# A Nanobody Interface on a Restriction Endonuclease

The starting design was a nanobody of 121 residues, seated against a loop-rich surface of its target, a restriction endonuclease from a Rubrobacteraceae bacterium. All structures and binding effects described here were inferred by computation rather than observed.

Target sequence: MKLTEIQDLVNAGTFTDSDAWSRVEADLRASIAGVVWPPGNDRFVINPVIDGNGVVPIKRQFSSNISALGWKLEERFPRFSDEEVVKRRRPGAVDAALDLSAYGLPPFFVEWETGNIASSHRAMNKMALALKRGLISGGIWVVSSGDLAPYLTDRIGNYPEFEPYFDLYSDLEVEAGYLGVAIVEHDETSLEAPFIDKQQTRRWRSLTGIASPLAPC

Starting nanobody: QVQLVESGGGLVQAGGSLRLSCAASGFTISDFSPHWYRQAPGKEREWVAAINRRTGKPHYADSVKGRFTISRDNAKNTVYLQMNSLKPEDTAVYYCNVLRGSEDDPLQEYWGQGTQVTVSS

A model of the two together, with the target as the first chain:
Amino acid sequence: MKLTEIQDLVNAGTFTDSDAWSRVEADLRASIAGVVWPPGNDRFVINPVIDGNGVVPIKRQFSSNISALGWKLEERFPRFSDEEVVKRRRPGAVDAALDLSAYGLPPFFVEWETGNIASSHRAMNKMALALKRGLISGGIWVVSSGDLAPYLTDRIGNYPEFEPYFDLYSDLEVEAGYLGVAIVEHDETSLEAPFIDKQQTRRWRSLTGIASPLAPC
Amino acid sequence: QVQLVESGGGLVQAGGSLRLSCAASGFTISDFSPHWYRQAPGKEREWVAAINRRTGKPHYADSVKGRFTISRDNAKNTVYLQMNSLKPEDTAVYYCNVLRGSEDDPLQEYWGQGTQVTVSS
């Protein structure tokens, strides 16, 4: 899978000049590049004739790749208020976190956006709040490009849908830290590429001779 | 009641043309990506053409590229397949299918009953 750009929203202090950042960027680039389709391919090839390719298998590959580099999956966000502690409320989990304590730094968070647009905005707000409070060294949202999104399941958050809101985050005043957007895209399109099954829809594929959308009956 | 109904099939001589129609009722066809499939006797069903609703781009199987044109009229809630330069190997039952993927729902899919196209040599 191609990483087209990492767009900075917040870049305060010297974090992006550090060895910690070099580790984060290298791991992110390797983990995205290692997302492939079909399974066992050397690149990510998507079928362009449908808008139903699932995002869960894509995120699962990314999670596996970045976990193999030492990132912890499903790490809990820090609690943001005493009210949350008293009410036993949990702020939820981030997809991947890198422990940076060896550098004397708070952890780095990565979210791969697979939710609906409303839940994606909540995830972005939690990451931005964690940065503002010095609880993380930085965070990156991984989002689909405008060219990839039409081939995926409907209502998945994507770069064109989030871009209008970036001014809310770029105006954050923080002493130090990073907040950015990693834009991902398919390497190629092919009518021969198999459909990306969300869960267990492989039994819906019965076509032979031409790689195409599901054809039950 | 959700329904797709194909029409415009029939007997035609080689080199001729037909236009297939697929009329949707009970749902809005522009919410889906339309596809055409065909099945010849004793053969597996094969994909022919599609429009991705989000890109608006048509796609074709190599066997029909340059001869067939998929289109839609959203005002008439209808999908078309214009078939030109027909060959005996185009003889099949042609099926209309519409497809939509959504994050919150299973893959949504409707099929027509099919229309016979017979191309004589």
């Amino acid at each position: 899978m191609k990483l087209t750009e990492i767009q900075d929203l917040v870049n305060a202090g010297t974090f992006t000049d550090s060895d910690a950042w070099s580790r984060v960027e290298a791991d992110l680039r390797a983990s995205i590049a290692g997302v492939v389709w079909p399974p066992g391919n050397d690149r990510f090839v998507i079928n362009p004739v449908i808008d139903g390719n699932g995002v869960v298998p894509i995120k699962r590959q990314f999670s596996s790749n970045i976990s193999a580099l030492g990132w912890k999956l499903e790490e809990r966000f820090p609690r943001f208020s005493d009210e949350e502690v008293v009410k036993r409320r949990r702020p939820g989990a981030v997809d991947a976190a890198l422990d940076l304590s060896a550098y004397g730094l708070p952890p780095f968070f990565v979210e791969w956006e697979t939710g609906n647009i409303a839940s994606s905005h909540r995830a972005m707000n939690k990451m931005a709040l964690a940065l503002k409070r010095g609880l993380i060294s930085g965070g990156i949202w991984v989002v689909s490009s405008g060219d990839l999104a039409p081939y995926l399941t409907d209502r998945i958050g994507n770069y064109p849908e989030f871009e209008p809101y970036f001014d809310l985050y770029s105006d954050l005043e923080v002493e130090a830290g990073y907040l950015g957007v990693a834009i991902v895209e398919h390497d190629e399109t092919s009518l021969e590429a198999p459909f990306i099954d969300k869960q267990q829809t492989r039994r819906w594929r019965s076509l032979t001779g031409i790689a195409s959308p599901l054809a039950p009956c | 009641q959700v329904q797709l109904v194909e029409s415009g099939g029939g007997l035609v001589q080689a080199g001729g043309s037909l236009r297939l129609s697929c009329a949707a009722s009970g749902f809005t066809i522009s919410d889906f990506s339309p596809h055409w499939y065909r099945q010849a006797p004793g053969k597996e069903r094969e994909w022919v053409a599609a429009i991705n609703r989000r890109t608006g781009k048509p796609h074709y199987a190599d066997s029909v590229k340059g001869r067939f044109t998929i289109s839609r009229d959203n005002a008439k809630n209808t999908v078309y397949l214009q078939m030109n330069s027909l060959k005996p190997e185009d003889t099949a039952v042609y099926y209309c299918n519409v497809l939509r993927g959504s994050e919150d729902d299973p893959l949504q899919e409707y099929w027509g009953q099919g229309t016979q196209v017979t191309v004589s040599s």

Residues are numbered sequentially along each chain, without an antibody numbering scheme. The binder's His35, Trp47, Ala50, Asn52 and His59 gathered around target Val49. In CDR2, the second binding loop, Arg53 formed salt bridges with target Asp51 and Asp154, while CDR3 ran along the target from Thr153 to Ile156. Each candidate made swaps in the running best binder, initially this design, and was compared with it.

## CDR2 and CDR3 along the target's loops

The first candidate was Arg54→Lys + Glu103→Asp. Arg54 had rested against target Asp51 and Pro150 and hydrogen-bonded to the backbone of Ala149 and Leu152. Glu103 had hydrogen-bonded with target Thr153, Asp154 and Lys198 and touched Ile156. The pair was disfavored by the calculation, and no reliable binding geometry emerged. Both swaps preserved charge, so reach and shape may have mattered: lysine lacks arginine's broad hydrogen-bonding group, and aspartate is shorter than glutamate.

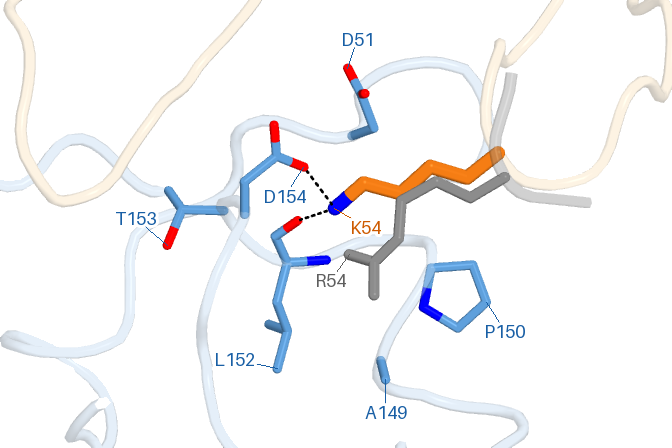
Arg54→Lys near target Asp51, Ala149, Pro150 and Leu152, with the old side chain in gray, the new one in orange and target residues in blue. Here and below, any dashes link polar atoms that lie close in one sampled model; the text goes by what most predictions agree on, which may be fewer bonds.

Next came Asn52→Gly + Ser102→Gly + Glu109→Leu. Asn52 had hydrogen-bonded to the backbone of target Pro48 and leaned on Val49. Ser102 had only brushed the target around Asp154, and Glu109 had grazed target Leu214. This was a far poorer predicted binder, with no dependable placement. Glycine removed the Asn52 amide and may have loosened both loops.

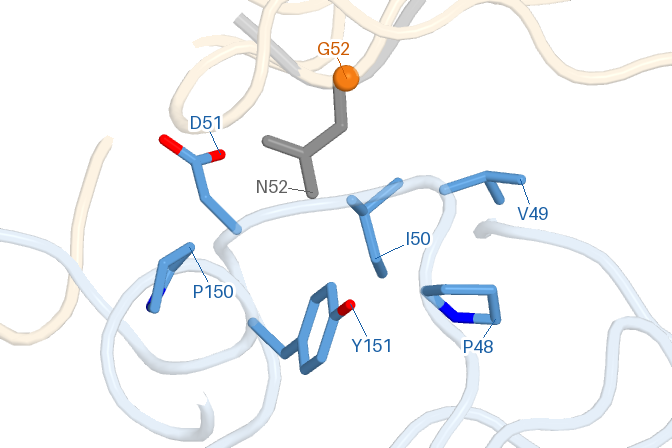
Asn52→Gly near target Pro48 and Val49, overlaid on the earlier design's pose.

Ser33→His + Glu103→Asp + Glu109→Asp altered the glutamate that bonded to target Thr153, along with Ser33, lightly touching target Val49 and Asp51, and the peripheral Glu109. The calculation strongly disfavored it. Its contacts could not be assigned. Shortening Glu103 was again a possible cause, although the accompanying swaps could also have been responsible.

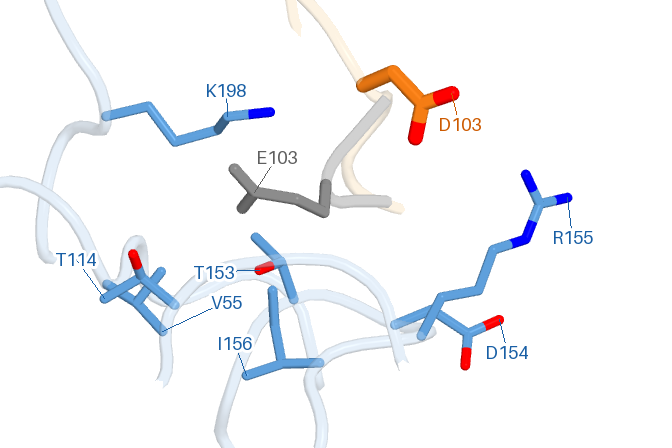
Glu103→Asp near target Thr153, Asp154 and Lys198, overlaid on the earlier design's pose.

In Ser33→Gln + Glu103→Phe + Leu107→Ile, the same serine and glutamate changed together with Leu107, which had lain against target Phe195. The result was computed to be highly unfavorable, and its position on the target was uncertain. Phenylalanine cannot reproduce a carboxylate's hydrogen bonds, which may have contributed.

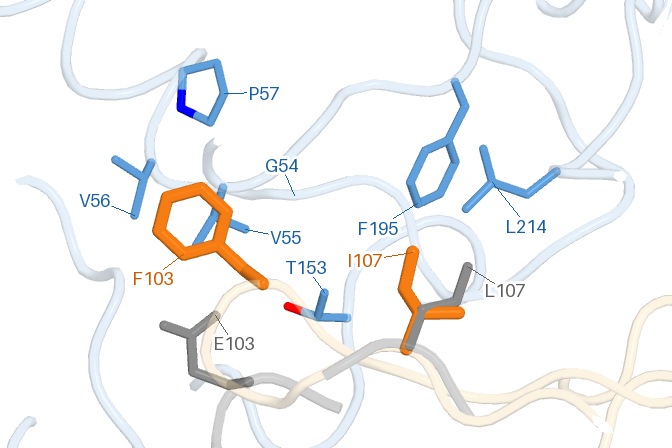
Glu103→Phe + Leu107→Ile with target Val55, Val56, Thr153 and Phe195, overlaid on the earlier design's pose.

Thr55→Met + Gly101→Tyr enlarged a residue in each loop. Thr55 had sat against target Pro150 and Tyr151, and Gly101 had shared a backbone hydrogen bond with target Asp154. A much poorer predicted binder resulted. There was no trustworthy pose to explain why, though the long methionine or the aromatic ring may have been hard to accommodate.

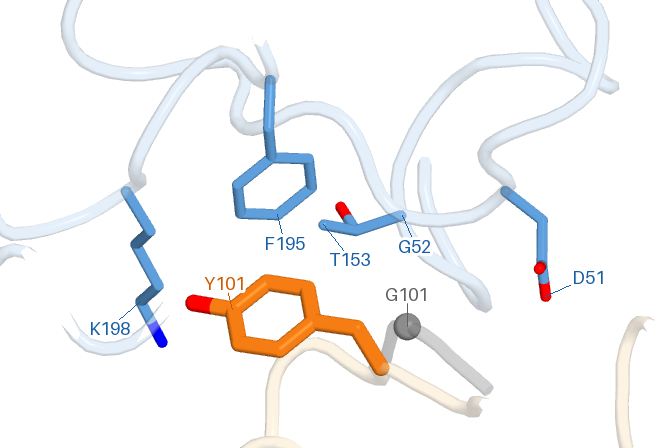
Gly101→Tyr near target Asp51, Gly52, Thr153 and Lys198.

Arg54→Lys + Thr55→Arg changed the neighboring residues that rested on target Pro150. The calculation disfavored this candidate, leaving the starting design as the running best. The new contacts were unresolved, but an arginine placed one position along apparently did not compensate for replacing the original pair.

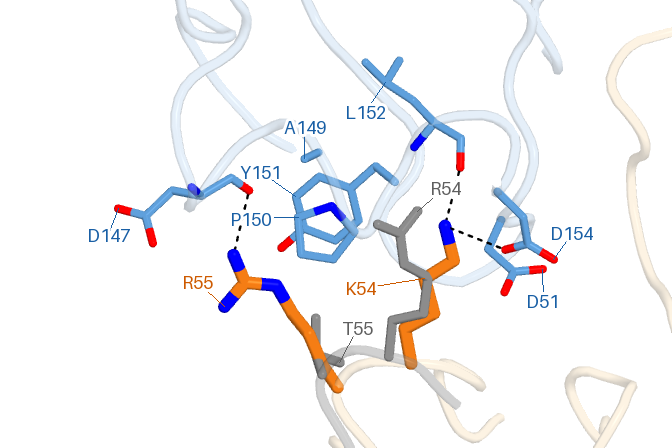
Arg54→Lys + Thr55→Arg near target Asp51, Pro150 and Tyr151.

## Around target Asp154 and Arg155

Gly101→Ile + Ser102→Tyr replaced two small CDR3 residues. Gly101 had engaged target Asp154 through its backbone, and Ser102 had skimmed target Thr153, Asp154, Arg155 and Lys198. The pair was computed to be favorable and became the running best.

Ile101 kept the backbone hydrogen bond and settled against target Gly52, Thr153 and Lys198. Tyr102 lay along target Asp154 and Arg155, its backbone bonding to Lys198, and binder Asp105 gained a salt bridge with target Arg155. The larger side chains probably filled space that had been loosely occupied, although neither swap could be credited alone.

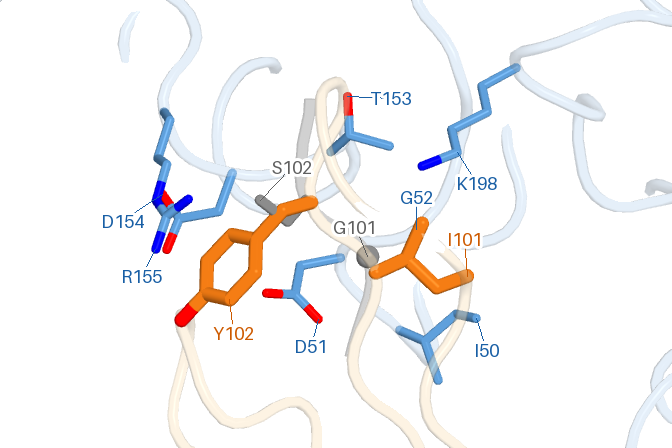
Gly101→Ile + Ser102→Tyr with target Gly52, Thr153, Asp154, Arg155 and Lys198.

On this background came Arg54→Tyr + Tyr102→Phe + Asp105→Trp. Arg54 had still bonded to the target backbone at Ala149 and Leu152, while Tyr102 and Asp105 had both engaged target Arg155 and Lys198. The candidate was a poorer predicted binder and was not kept.

The pose shifted. Tyr54 stayed against target Asp51 and Pro150 but hydrogen-bonded to Asp154 instead. Phe102 lost the bond to target Lys198, Trp105 found no stable partner, and Ile101 left target Thr153 and Lys198. New contacts with target Ile50, Val56 and Ile210 seemingly did not make up for these losses.

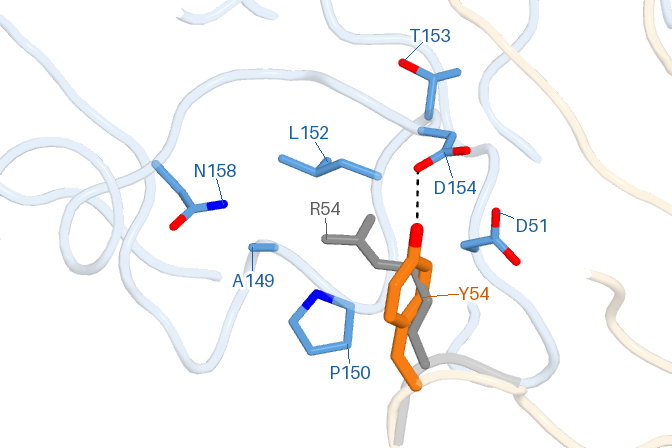
Arg54→Tyr near target Asp51, Pro150 and Asp154.

## The target loop from Pro48 to Gly52

Ser33→Asn + Thr55→Asn + His59→Ser combined changes in CDR1 and CDR2. In the running best, Ser33 had scarcely reached target Ile50 and Asp51, Thr55 had touched Pro150, and His59 had covered Pro48, Val49 and Leu191. The calculation strongly favored the candidate, and all three swaps were carried forward.

Asn33 now pressed against target Ile50 and hydrogen-bonded to Asp51. Asn55 retained target Pro150, and Ser59 kept only Val49. Elsewhere, binder Leu99 gained target Trp204, Arg54 lost its bond to target Ala149, and Ile101 gave up target Thr153 and Asp154. Asparagine reaches farther than serine and can donate a hydrogen bond to a carboxylate, a plausible advantage beside Asp51. The smaller Ser59 may also have let the binder settle differently, but these effects were not separated.

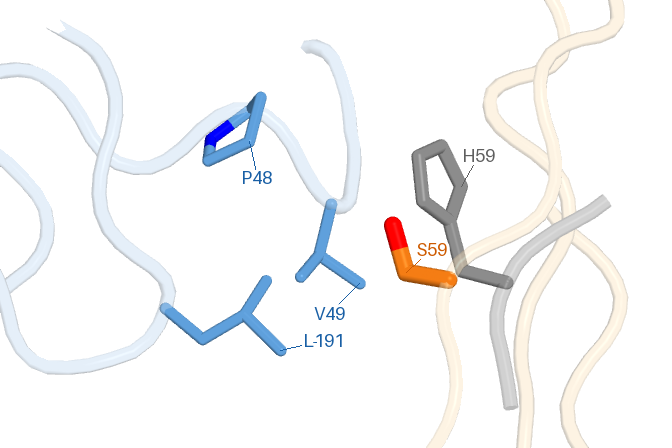
His59→Ser near target Pro48, Val49 and Leu191.

The next candidate was Asn33→Phe + Ile101→Asp + Tyr102→Ser. Asn33 had held target Ile50 and Asp51, Ile101 had rested on Gly52, and Tyr102 by now only grazed Thr153 and Gln200. The combination was computed to be highly unfavorable.

In a shifted pose, Phe33 touched target Val49 and Asp51 without a hydrogen bond. Asp101 formed salt bridges with target Lys198 and Arg202 but also sat against the acidic Asp51, bonding to it through backbone. Binder Asn52 lost target Pro48 and Ile50, and Arg53 no longer lay against target Asp51. Disturbing these contacts probably cost more than the new salt bridges supplied.

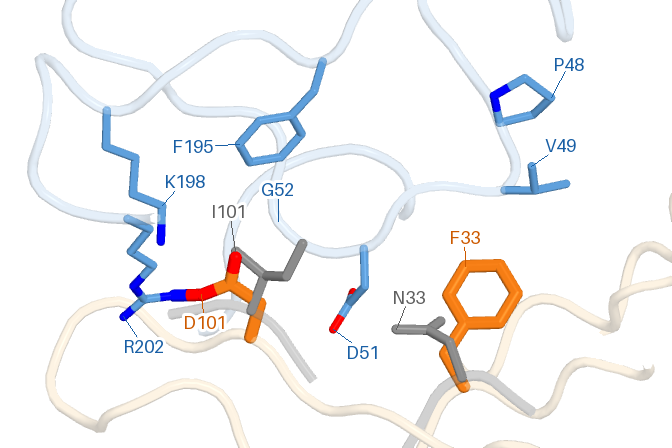
Asn33→Phe + Ile101→Asp with target Val49, Asp51, Lys198 and Arg202.

## Charged contacts and the Pro150 edge

Arg100→His + Ile101→Gln + Glu103→Gln addressed the middle of CDR3. Arg100 had formed a salt bridge with target Asp154, and Ile101 had touched Gly52. Glu103 now lay on target Gly54, hydrogen-bonding to Thr153 and the backbone of Val55 and Val56, with Asp197 nearby. This was a far poorer predicted binder, lacking a well-defined pose. Any relief of repulsion from Asp197 was probably outweighed by weakening the salt bridge, the backbone bonds or the isoleucine contact.

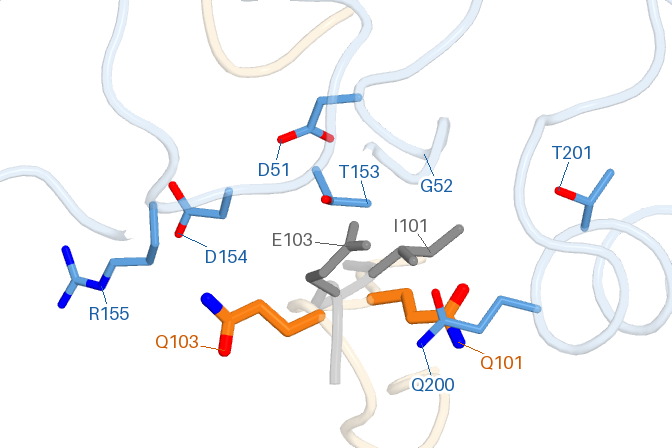
Ile101→Gln + Glu103→Gln near target Gly52, Thr153 and Asp154, overlaid on the earlier design's pose.

Asn55→Phe + Pro106→Asn replaced an asparagine resting on target Pro150 and a proline with no lasting target contact. The pair was strongly disfavored by the calculation, and no reliable contacts were available to explain it. Excess bulk at position 55 would fit the earlier methionine and arginine candidates, though losing proline could also have made CDR3 more flexible.

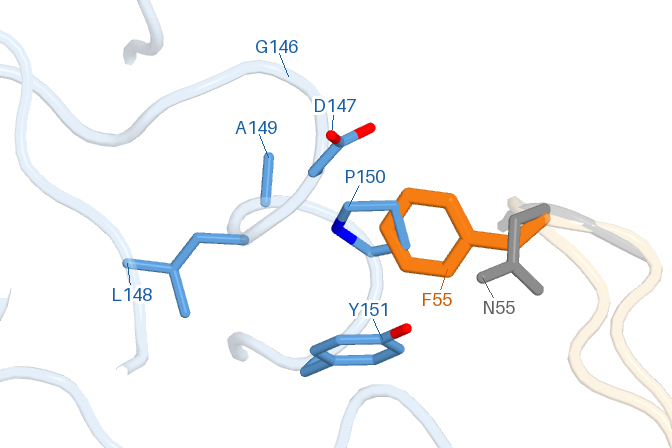
Asn55→Phe near target Ala149, Pro150 and Tyr151, overlaid on the earlier design's pose.

In Arg54→Lys + Ile101→Leu, the arginine had lain against target Pro150 and formed a salt bridge with Asp51, while the isoleucine had touched Gly52. A much poorer predicted binder emerged, and it could not be placed with confidence. Lysine had accompanied losses before, suggesting a need for arginine's shape as well as its charge. Leucine's different branching may have added to the cost.

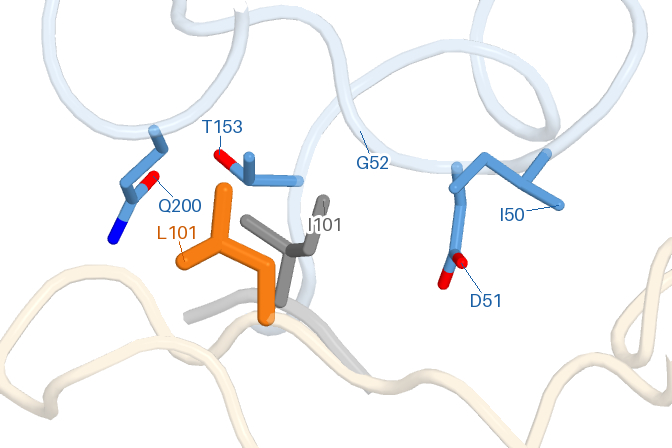
Ile101→Leu near target Asp51, Gly52 and Thr153, overlaid on the earlier design's pose.

Arg100→Ala + Asp105→Glu changed a salt-bridge partner of target Asp154 and a residue that now only brushed target Gln200. It was computed to be very unfavorable. The geometry was uncertain, but alanine cannot form a salt bridge, making that loss a likely contributor.

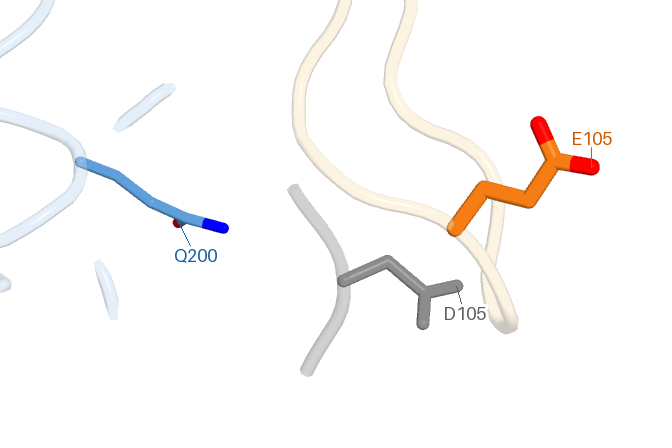
Asp105→Glu near target Gln200, overlaid on the earlier design's pose.

Another candidate was Asn52→Asp + Leu99→Gln + Arg100→Tyr. Asn52 had touched target Ile50 and bonded to the backbone of Pro48 and Pro150. Leu99 had rested on target Ile50 and Trp204, and Arg100 had paired with target Asp154. The calculation strongly disfavored it and gave no dependable pose. Each swap had a plausible cost: aspartate cannot donate hydrogen bonds to backbone carbonyls, glutamine puts a polar group against a hydrophobic patch, and tyrosine lacks a positive charge.

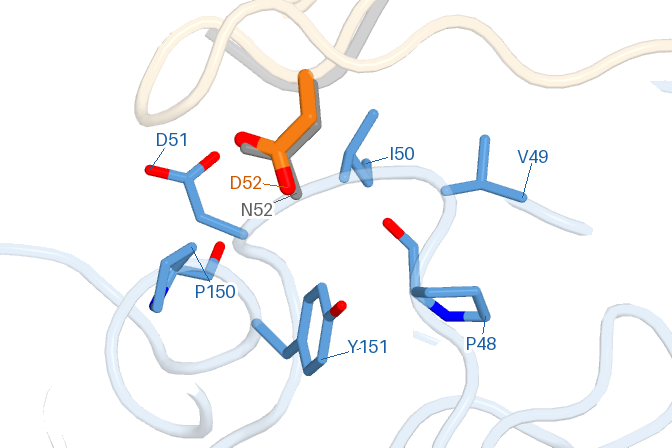
Asn52→Asp near target Pro48, Ile50 and Pro150, overlaid on the earlier design's pose.

## The interface as a whole

The overall best design carried Ser33→Asn + Thr55→Asn + His59→Ser + Gly101→Ile + Ser102→Tyr. It was a far better predicted binder than the starting design, with a confidently modelled interface.

Final nanobody: QVQLVESGGGLVQAGGSLRLSCAASGFTISDFNPHWYRQAPGKEREWVAAINRRNGKPSYADSVKGRFTISRDNAKNTVYLQMNSLKPEDTAVYYCNVLRIYEDDPLQEYWGQGTQVTVSS

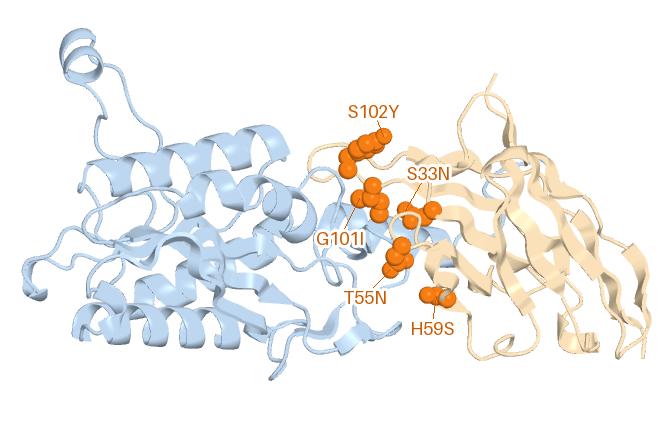
The whole final complex, with the target in pale blue, the binder in pale orange and side chains that differ from the start as orange spheres.

Because swaps always came in groups, preferences at single positions remained inferences. The predictions favored a binder that met target Asp51 and Asp154 with arginines at positions 53, 54 and 100. They also favored compact amides, with Asn33 bonding to target Asp51 and Asn52 to the target backbone, and a full-length glutamate at 103 to reach target Val55, Val56 and Thr153.

Hydrophobic support came from binder Trp47 on target Leu191, Leu99 on Ile50 and Trp204, Ile101 on Gly52, and Trp111 on Leu214. Small polar residues suited binder positions 55 and 59. Tyr102 arrived in a favored pair but ended with little direct contact.

The predictions disfavored candidates that put large side chains at 33 or 55, replaced Asn52, Arg54, Arg100 or Ile101, or shortened or neutralized Glu103. On this target, they appeared to favor side chains whose length and hydrogen-bonding geometry matched the loops, since preserving charge alone was not enough.